Mutations in a nanobody modelled against an SCP domain-containing protein

Target sequence: MKMLRAIAVAVLSSACLGAAQPPSATGDFGAQTLALINSYRTSRGLAPLAANGTLKALARQHSQYQATRRHMSHDGFRHRSAQAKAAGLSIVCSENVGSGHLTPQQLFSGWRRSPGHNTNLLRPNLRYAGVSVVAGYSTFFACQ

Starting nanobody sequence: EVQLVESGGGLVQAGGSLRLSCVASGISPNLNHGAWYRQPPGNERDWVATIGKSKTFYADSVKGRFTVSRDNAKNTLYLQMNSLEPEDTATYYCWDYKRIIWGQGTLVTVSS

Backbone model:
Amino acid sequence: MKMLRAIAVAVLSSACLGAAQPPSATGDFGAQTLALINSYRTSRGLAPLAANGTLKALARQHSQYQATRRHMSHDGFRHRSAQAKAAGLSIVCSENVGSGHLTPQQLFSGWRRSPGHNTNLLRPNLRYAGVSVVAGYSTFFACQ
Amino acid sequence: EVQLVESGGGLVQAGGSLRLSCVASGISPNLNHGAWYRQPPGNERDWVATIGKSKTFYADSVKGRFTVSRDNAKNTLYLQMNSLEPEDTATYYCWDYKRIIWGQGTLVTVSS
């Protein structure tokens, strides 16, 4: 089993922010980002990822850590993977991080355009994921 | 501009069935590929089923009970929900992933 880690280099481009309509029900940035990732996976013949509360909580904790330090990192990735295993998921996990994105579309596009992050979005055997953004710092944490 | 309108939600007893519809309308309203998501009360919107170009996918929690299908002539996506459980209570949303748009949602309440 392989674990892929990628360090995000957030490229802040002058995005054409169209008249973005917020999601109607909850406005959950992470859930909307995961829906975009799932659309991308489906376009490549891969199964969508189901949301998982444990993985979302781990992603939120890591986004909070990054926000506190004002720095992107994969610090604690092995511990998060062990926590996923302890919750009944696989220890085989993938992680993307990011910073400075204003919309779910910008975050998804930034990861898709980065080869290492893109590899993690398209891991074929992932089944569950959580995405969380705290104070502009983001984490995608997905496991088999 | 395309709009998605879900219908077919309602109150149903556990063990029952419902069929949801999602109709695409507007200019060039083709709905060839799409997905169903659901949002339980107090929870995030979560993936249920996808009908893509060549493959159909189901979340583990609904596999064997739910069937997604489409009628391209009517620009309609369907979700047949059988053997409903109280845990299926949610607002169900249609998602057009080519156009990146959501429908308005239809509420399904499954009573025990």

The site spanned a target helix bearing Gln32, Ala35, Leu36, Asn38, Ser39, Thr42 and Ser43, the following loop from Gly45 to Ala51, and outlying residues including Lys56, Arg127 and Tyr128. Numbering is sequential along each chain rather than by an antibody scheme, and all mutations are in the nanobody. Structures and rankings alike were computed, and none was tested experimentally. Each step modified the current lead, initially the starting sequence, and was compared with it.

Step 1 was Thr50Val+Trp95Tyr. Thr50 in CDR2 rested against target Thr42, while Trp95 in CDR3 covered target Ala35 and Leu36 and hydrogen-bonded to Ser39. The variant ranked lower. Val50 kept its contact and Tyr95 its hydrogen bond, but the packing at 95 disappeared, as did framework hydrogen bonds to target Gln32 and Asn38. Despite new contacts with target Leu49, the smaller ring probably supported the interface less well.

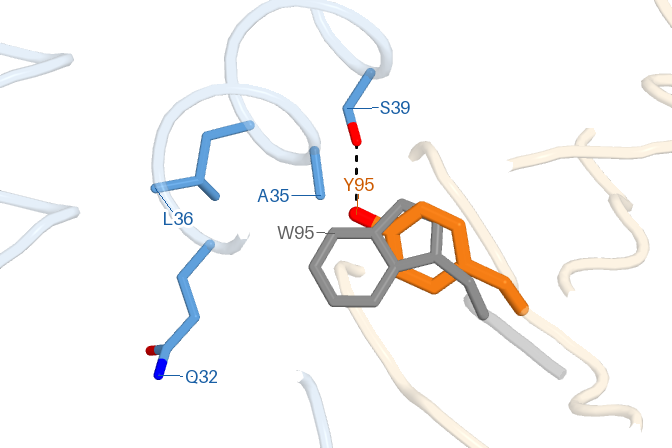
Trp95Tyr near target Ala35, Leu36 and Ser39, with the old side chain gray, the new one orange and target residues blue. Only one of the repeated predictions is pictured each time, with dashes for its possible hydrogen bonds; the text follows the consensus of the predictions, so the two can differ.

Step 2, Phe57Ile+Trp95Met, replaced that tryptophan along with CDR2 Phe57, which lay across target Thr42, Leu46, Ala47 and Pro48. It ranked far lower. No reliable binding pose emerged, possibly because two broad aromatic surfaces were removed together.

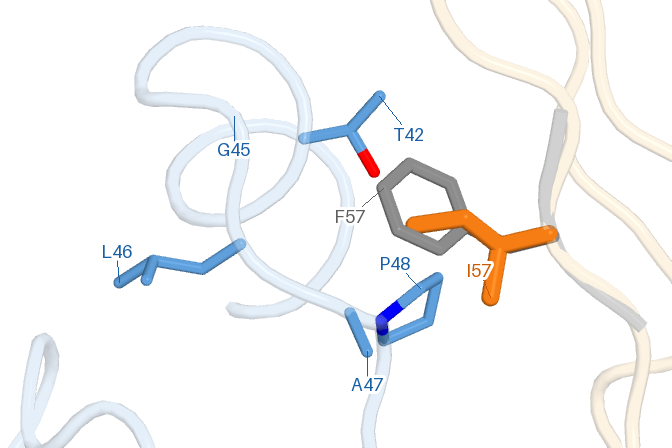
Phe57Ile, overlaid on the earlier pose, near target Thr42 and Gly45 to Pro48.

Step 3 changed the same loop-facing and helix-facing residues through Phe57Leu+Trp95Val. This pair also ranked far lower and gave no dependable pose, suggesting that hydrophobicity alone could not replace the rings.

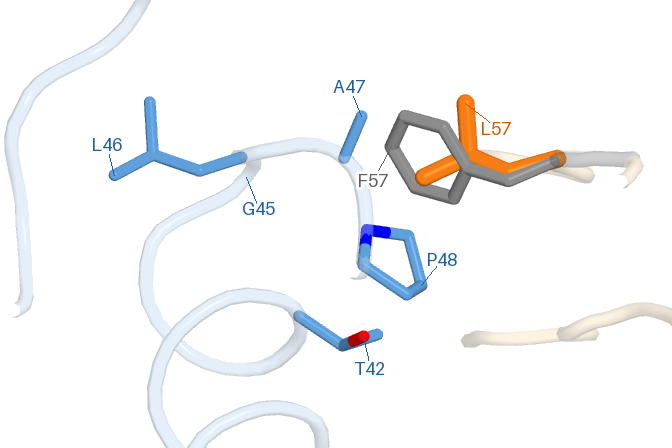
Phe57Leu, superimposed on the earlier pose, beside target Thr42 and Gly45 to Pro48.

In step 4, His33Arg+Phe57Trp altered a CDR1 histidine with no persistent target contact and the phenylalanine on the target loop. The result ranked higher and became the current lead. Trp57 retained the phenylalanine's contacts and added target Gly45, whereas Arg33 only grazed target Ser43. Wider coverage by the indole was the likelier benefit, although neither mutation was tested alone.

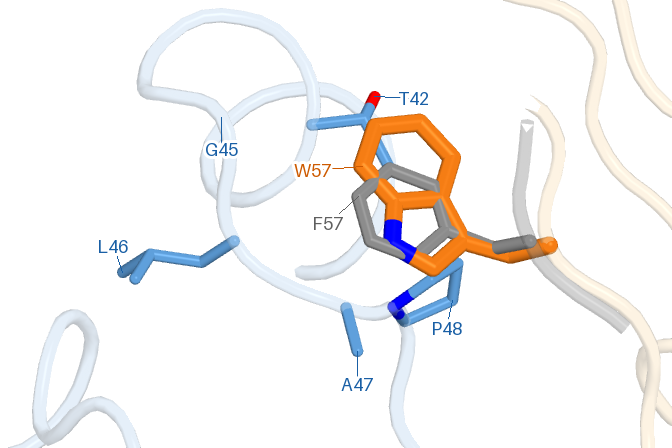
Phe57Trp with target Thr42 and Gly45 to Pro48.

Step 5, Arg33Asn+Trp57Leu, exchanged the arginine near target Ser43 and the tryptophan spanning target Thr42 and the loop. The design ranked far lower. Without a trustworthy pose, lost aromatic coverage was a plausible but unconfirmed cause.

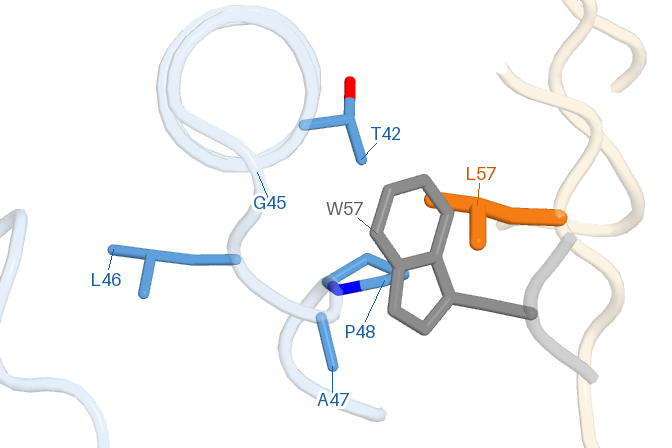
Trp57Leu near target Thr42 and Gly45 to Pro48.

Step 6 combined Arg33Asn+Thr50Met. In the current lead, Arg33 brushed target Ser43, and Thr50 lightly met target Thr42 and Pro48. It ranked far lower. Met50 packed against target Asn38, Thr42 and Pro48, and contacts with target Leu49 and Gln105 appeared, but framework hydrogen bonds to target Asn38 and Tyr128 broke. The longer side chain may have displaced its neighbours, though Asn33 could also have contributed.

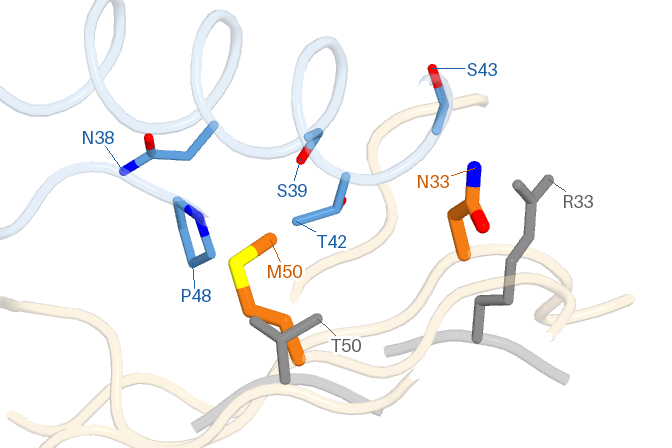
Thr50Met and Arg33Asn with target Asn38, Ser39, Thr42, Ser43 and Pro48.

Step 7 was Arg33Tyr+Tyr97Phe, changing the arginine beside target Ser43 and a CDR3 tyrosine lying on target Ser39 and Thr42. The ranking was essentially unchanged, and the current lead was kept. Tyr33 made no lasting contact and Phe97 packed only on target Ser39, so neither the arginine nor the tyrosine hydroxyl appeared essential.

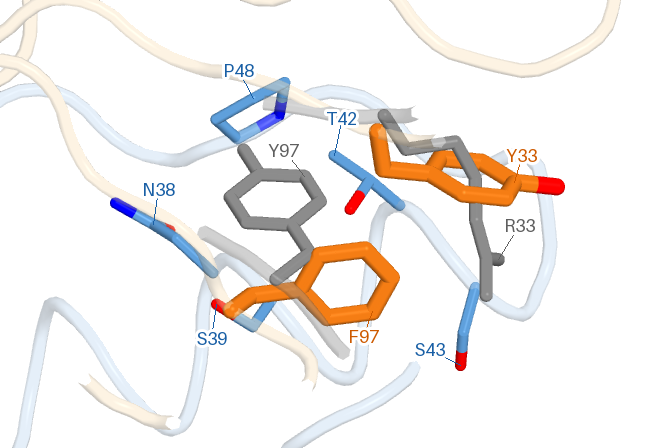
Tyr97Phe and Arg33Tyr with target Asn38, Ser39, Thr42, Ser43 and Pro48.

Step 8, Trp95Tyr+Ile101Tyr, replaced the tryptophan on target Ala35, Leu36 and Ser39 and a CDR3 isoleucine without stable contacts. The variant ranked far lower. Tyr95 only skimmed the helix, Tyr101 stayed unengaged, and nanobody Trp102 lost its hydrogen bond to target Gln32. A new bond from the nanobody's Tyr97 backbone to target Ser39 evidently did not compensate. As in step 1, tyrosine seemed unable to reproduce the indole's packing.

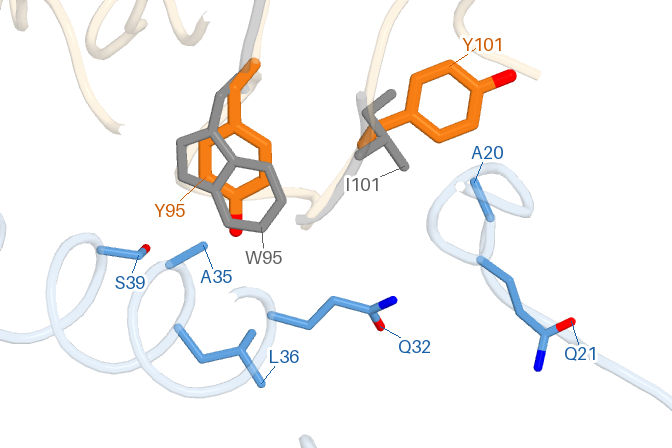
Trp95Tyr and Ile101Tyr with target residues including Gln32, Ala35, Leu36 and Ser39.

Step 9 introduced Tyr97Ile+Ile100Leu into CDR3, where Tyr97 met target Ser39 and Thr42 and Ile100 met target Leu36. The pair ranked higher and was carried forward. Ile97 packed on target Ser39 and Leu100 on target Leu36. No new contact explained the gain, which may have reflected a subtler improvement in fit.

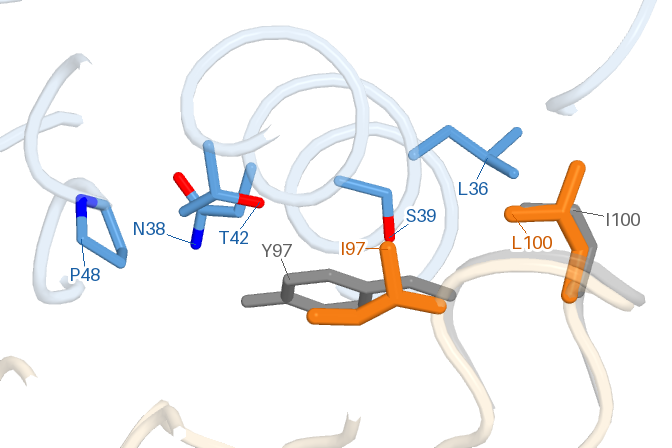
Tyr97Ile and Ile100Leu with target Leu36, Asn38, Ser39, Thr42 and Pro48.

In step 10, Pro29Ala+Ile97Asp changed a CDR1 proline lacking steady contacts and the isoleucine against target Ser39. This design ranked higher, becoming the current lead. Asp97 hydrogen-bonded to target Ser39 and Thr42, and nanobody Lys55 regained its starting hydrogen bond to the target Gly45 backbone. A short carboxylate is well suited to accepting bonds from neighbouring hydroxyls and probably helped. Ala29 stayed out of contact, though an indirect effect remained possible.

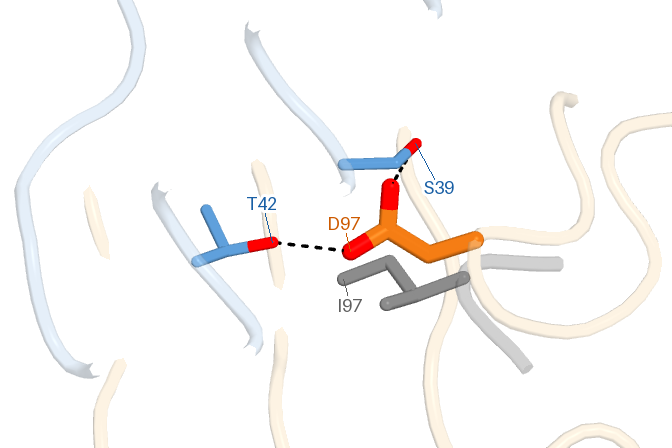
Ile97Asp with target Ser39 and Thr42.

Step 11, Trp57Val+Leu100Met, replaced the tryptophan over the target loop and the leucine on target Leu36. It ranked far lower. No convincing pose was found, perhaps because valine was too small to span the loop.

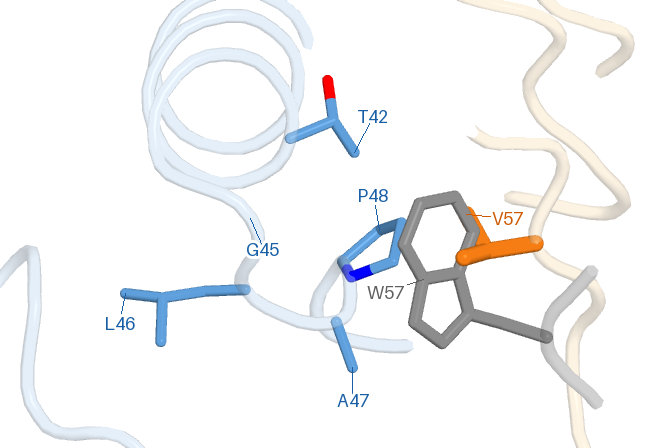
Trp57Val near target Thr42 and Gly45 to Pro48.

Step 12, Trp57Phe+Asp97Tyr, restored the starting residues in place of the loop-covering tryptophan and the aspartate bonded to target Ser39 and Thr42. The double reversion ranked far lower. Phe57 no longer reached target Thr42 or Gly45, and Tyr97 packed against the hydroxyl-bearing residues without hydrogen-bonding to them. Either loss could have mattered.

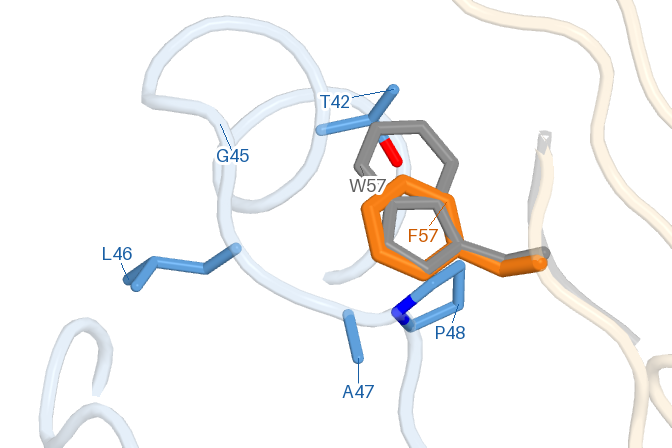
Trp57Phe with target Thr42 and Gly45 to Pro48.

Step 13 was Lys55Ile+Leu100Gln. Lys55 in CDR2 had bonded to the target Gly45 backbone, and Leu100 had rested on target Leu36. The variant ranked far lower. Ile55, whose side chain cannot donate a hydrogen bond, lost contact. Gln100 still touched target Leu36, but its polar amide was presumably a poorer partner for a hydrocarbon side chain.

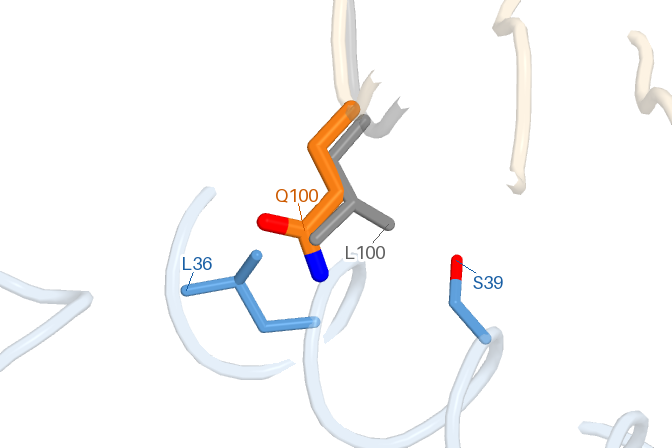
Leu100Gln with target Leu36 and Ser39.

In step 14, Lys55Tyr+Trp57Gln changed both residues contacting target Gly45, one by hydrogen bonding and one by packing. The outcome was a far lower rank. Tyr55 merely brushed target Thr42, and Gln57 reached only target Ala47 and Pro48, which likely loosened the hold on the start of the loop.

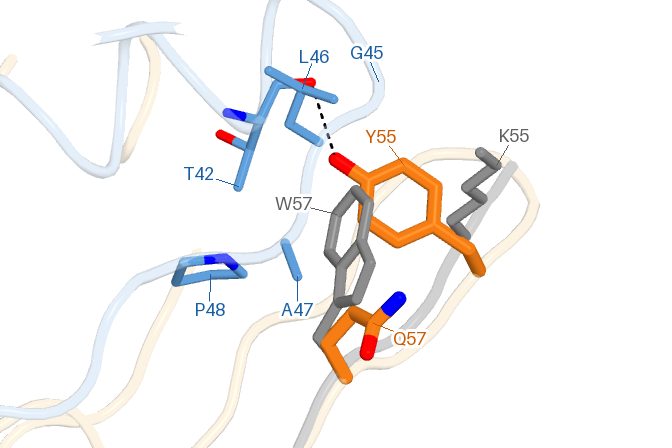
Trp57Gln and Lys55Tyr with target Thr42 and Gly45 to Pro48.

Step 15, Asp97Tyr+Leu100Met, replaced the partners of target Ser39, Thr42 and Leu36. It ranked far lower. Both new residues still packed there, but the aspartate's hydrogen bonds vanished, as did a contact between nanobody Glu44 and target Ala31. Since Trp57 was intact, this strengthened the case for Asp97 without clearing Met100.

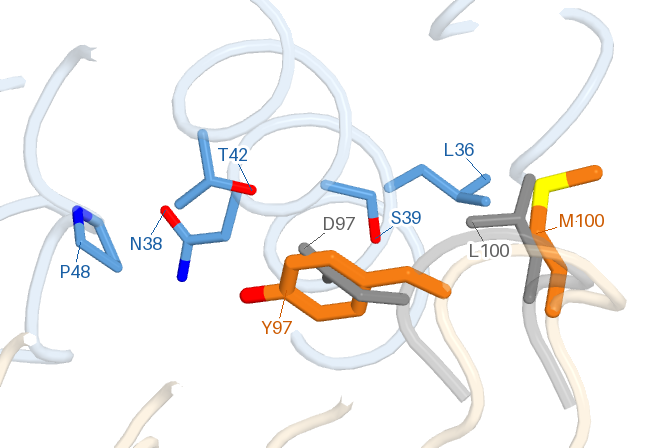
Asp97Tyr and Leu100Met with target Leu36, Asn38, Ser39, Thr42 and Pro48.

Step 16 was Arg33Ser+Trp57Leu, with Arg33 by then packed against target Ser43 and Trp57 spanning target Thr42 and the loop. The design ranked lower. Ser33 made no steady contact, Leu57 touched only target Ala47 and Pro48, and nanobody Asp97 lost its bond to target Thr42. Leucine thus permitted a pose in this background, but its reduced coverage probably carried a cost.

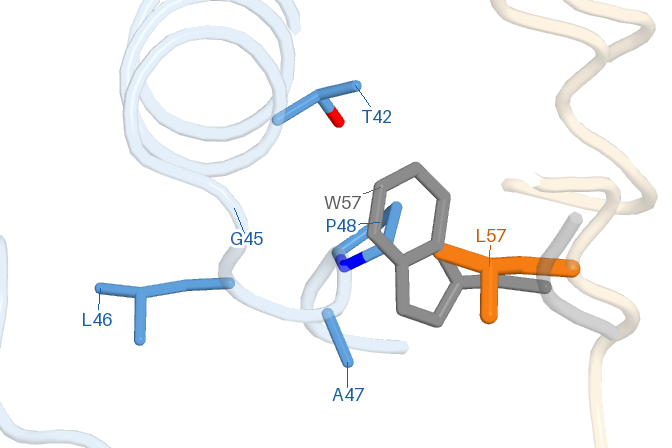
Trp57Leu with target Thr42 and Gly45 to Pro48.

The best design came from step 10 and carried Pro29Ala+His33Arg+Phe57Trp+Tyr97Asp+Ile100Leu. It ranked far higher than the starting nanobody, and its interface was predicted with confidence.

Final nanobody sequence: EVQLVESGGGLVQAGGSLRLSCVASGISANLNRGAWYRQPPGNERDWVATIGKSKTWYADSVKGRFTVSRDNAKNTLYLQMNSLEPEDTATYYCWDDKRLIWGQGTLVTVSS

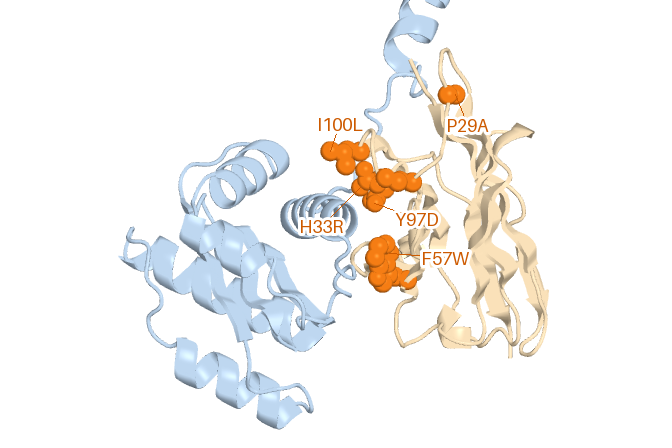
The final complex, with the target pale blue, the nanobody pale orange and side chains differing from the start as orange spheres.

Overall, the predictions favored tryptophan at nanobody position 57, covering target Thr42 and Gly45 to Pro48, and at 95, against target Ala35, Leu36 and Ser39. They also favored a short hydrogen-bond acceptor, aspartate, at 97 for target Ser39 and Thr42, leucine at 100 for target Leu36, and lysine at 55 for the target Gly45 backbone. Position 33 appeared more tolerant. The framework supplied much of the remaining modelled interface, including hydrogen bonds from Tyr37 and Trp102 to target Asn38 and Gln32, and salt bridges from Glu44 and Asp60 to target Lys56 and Arg127. The predictions argued against shrinking either tryptophan at 57 or 95, lengthening Thr50, placing a polar residue at 100, or giving up the hydrogen bonds at 55 and 97, although each preference was inferred from paired mutations.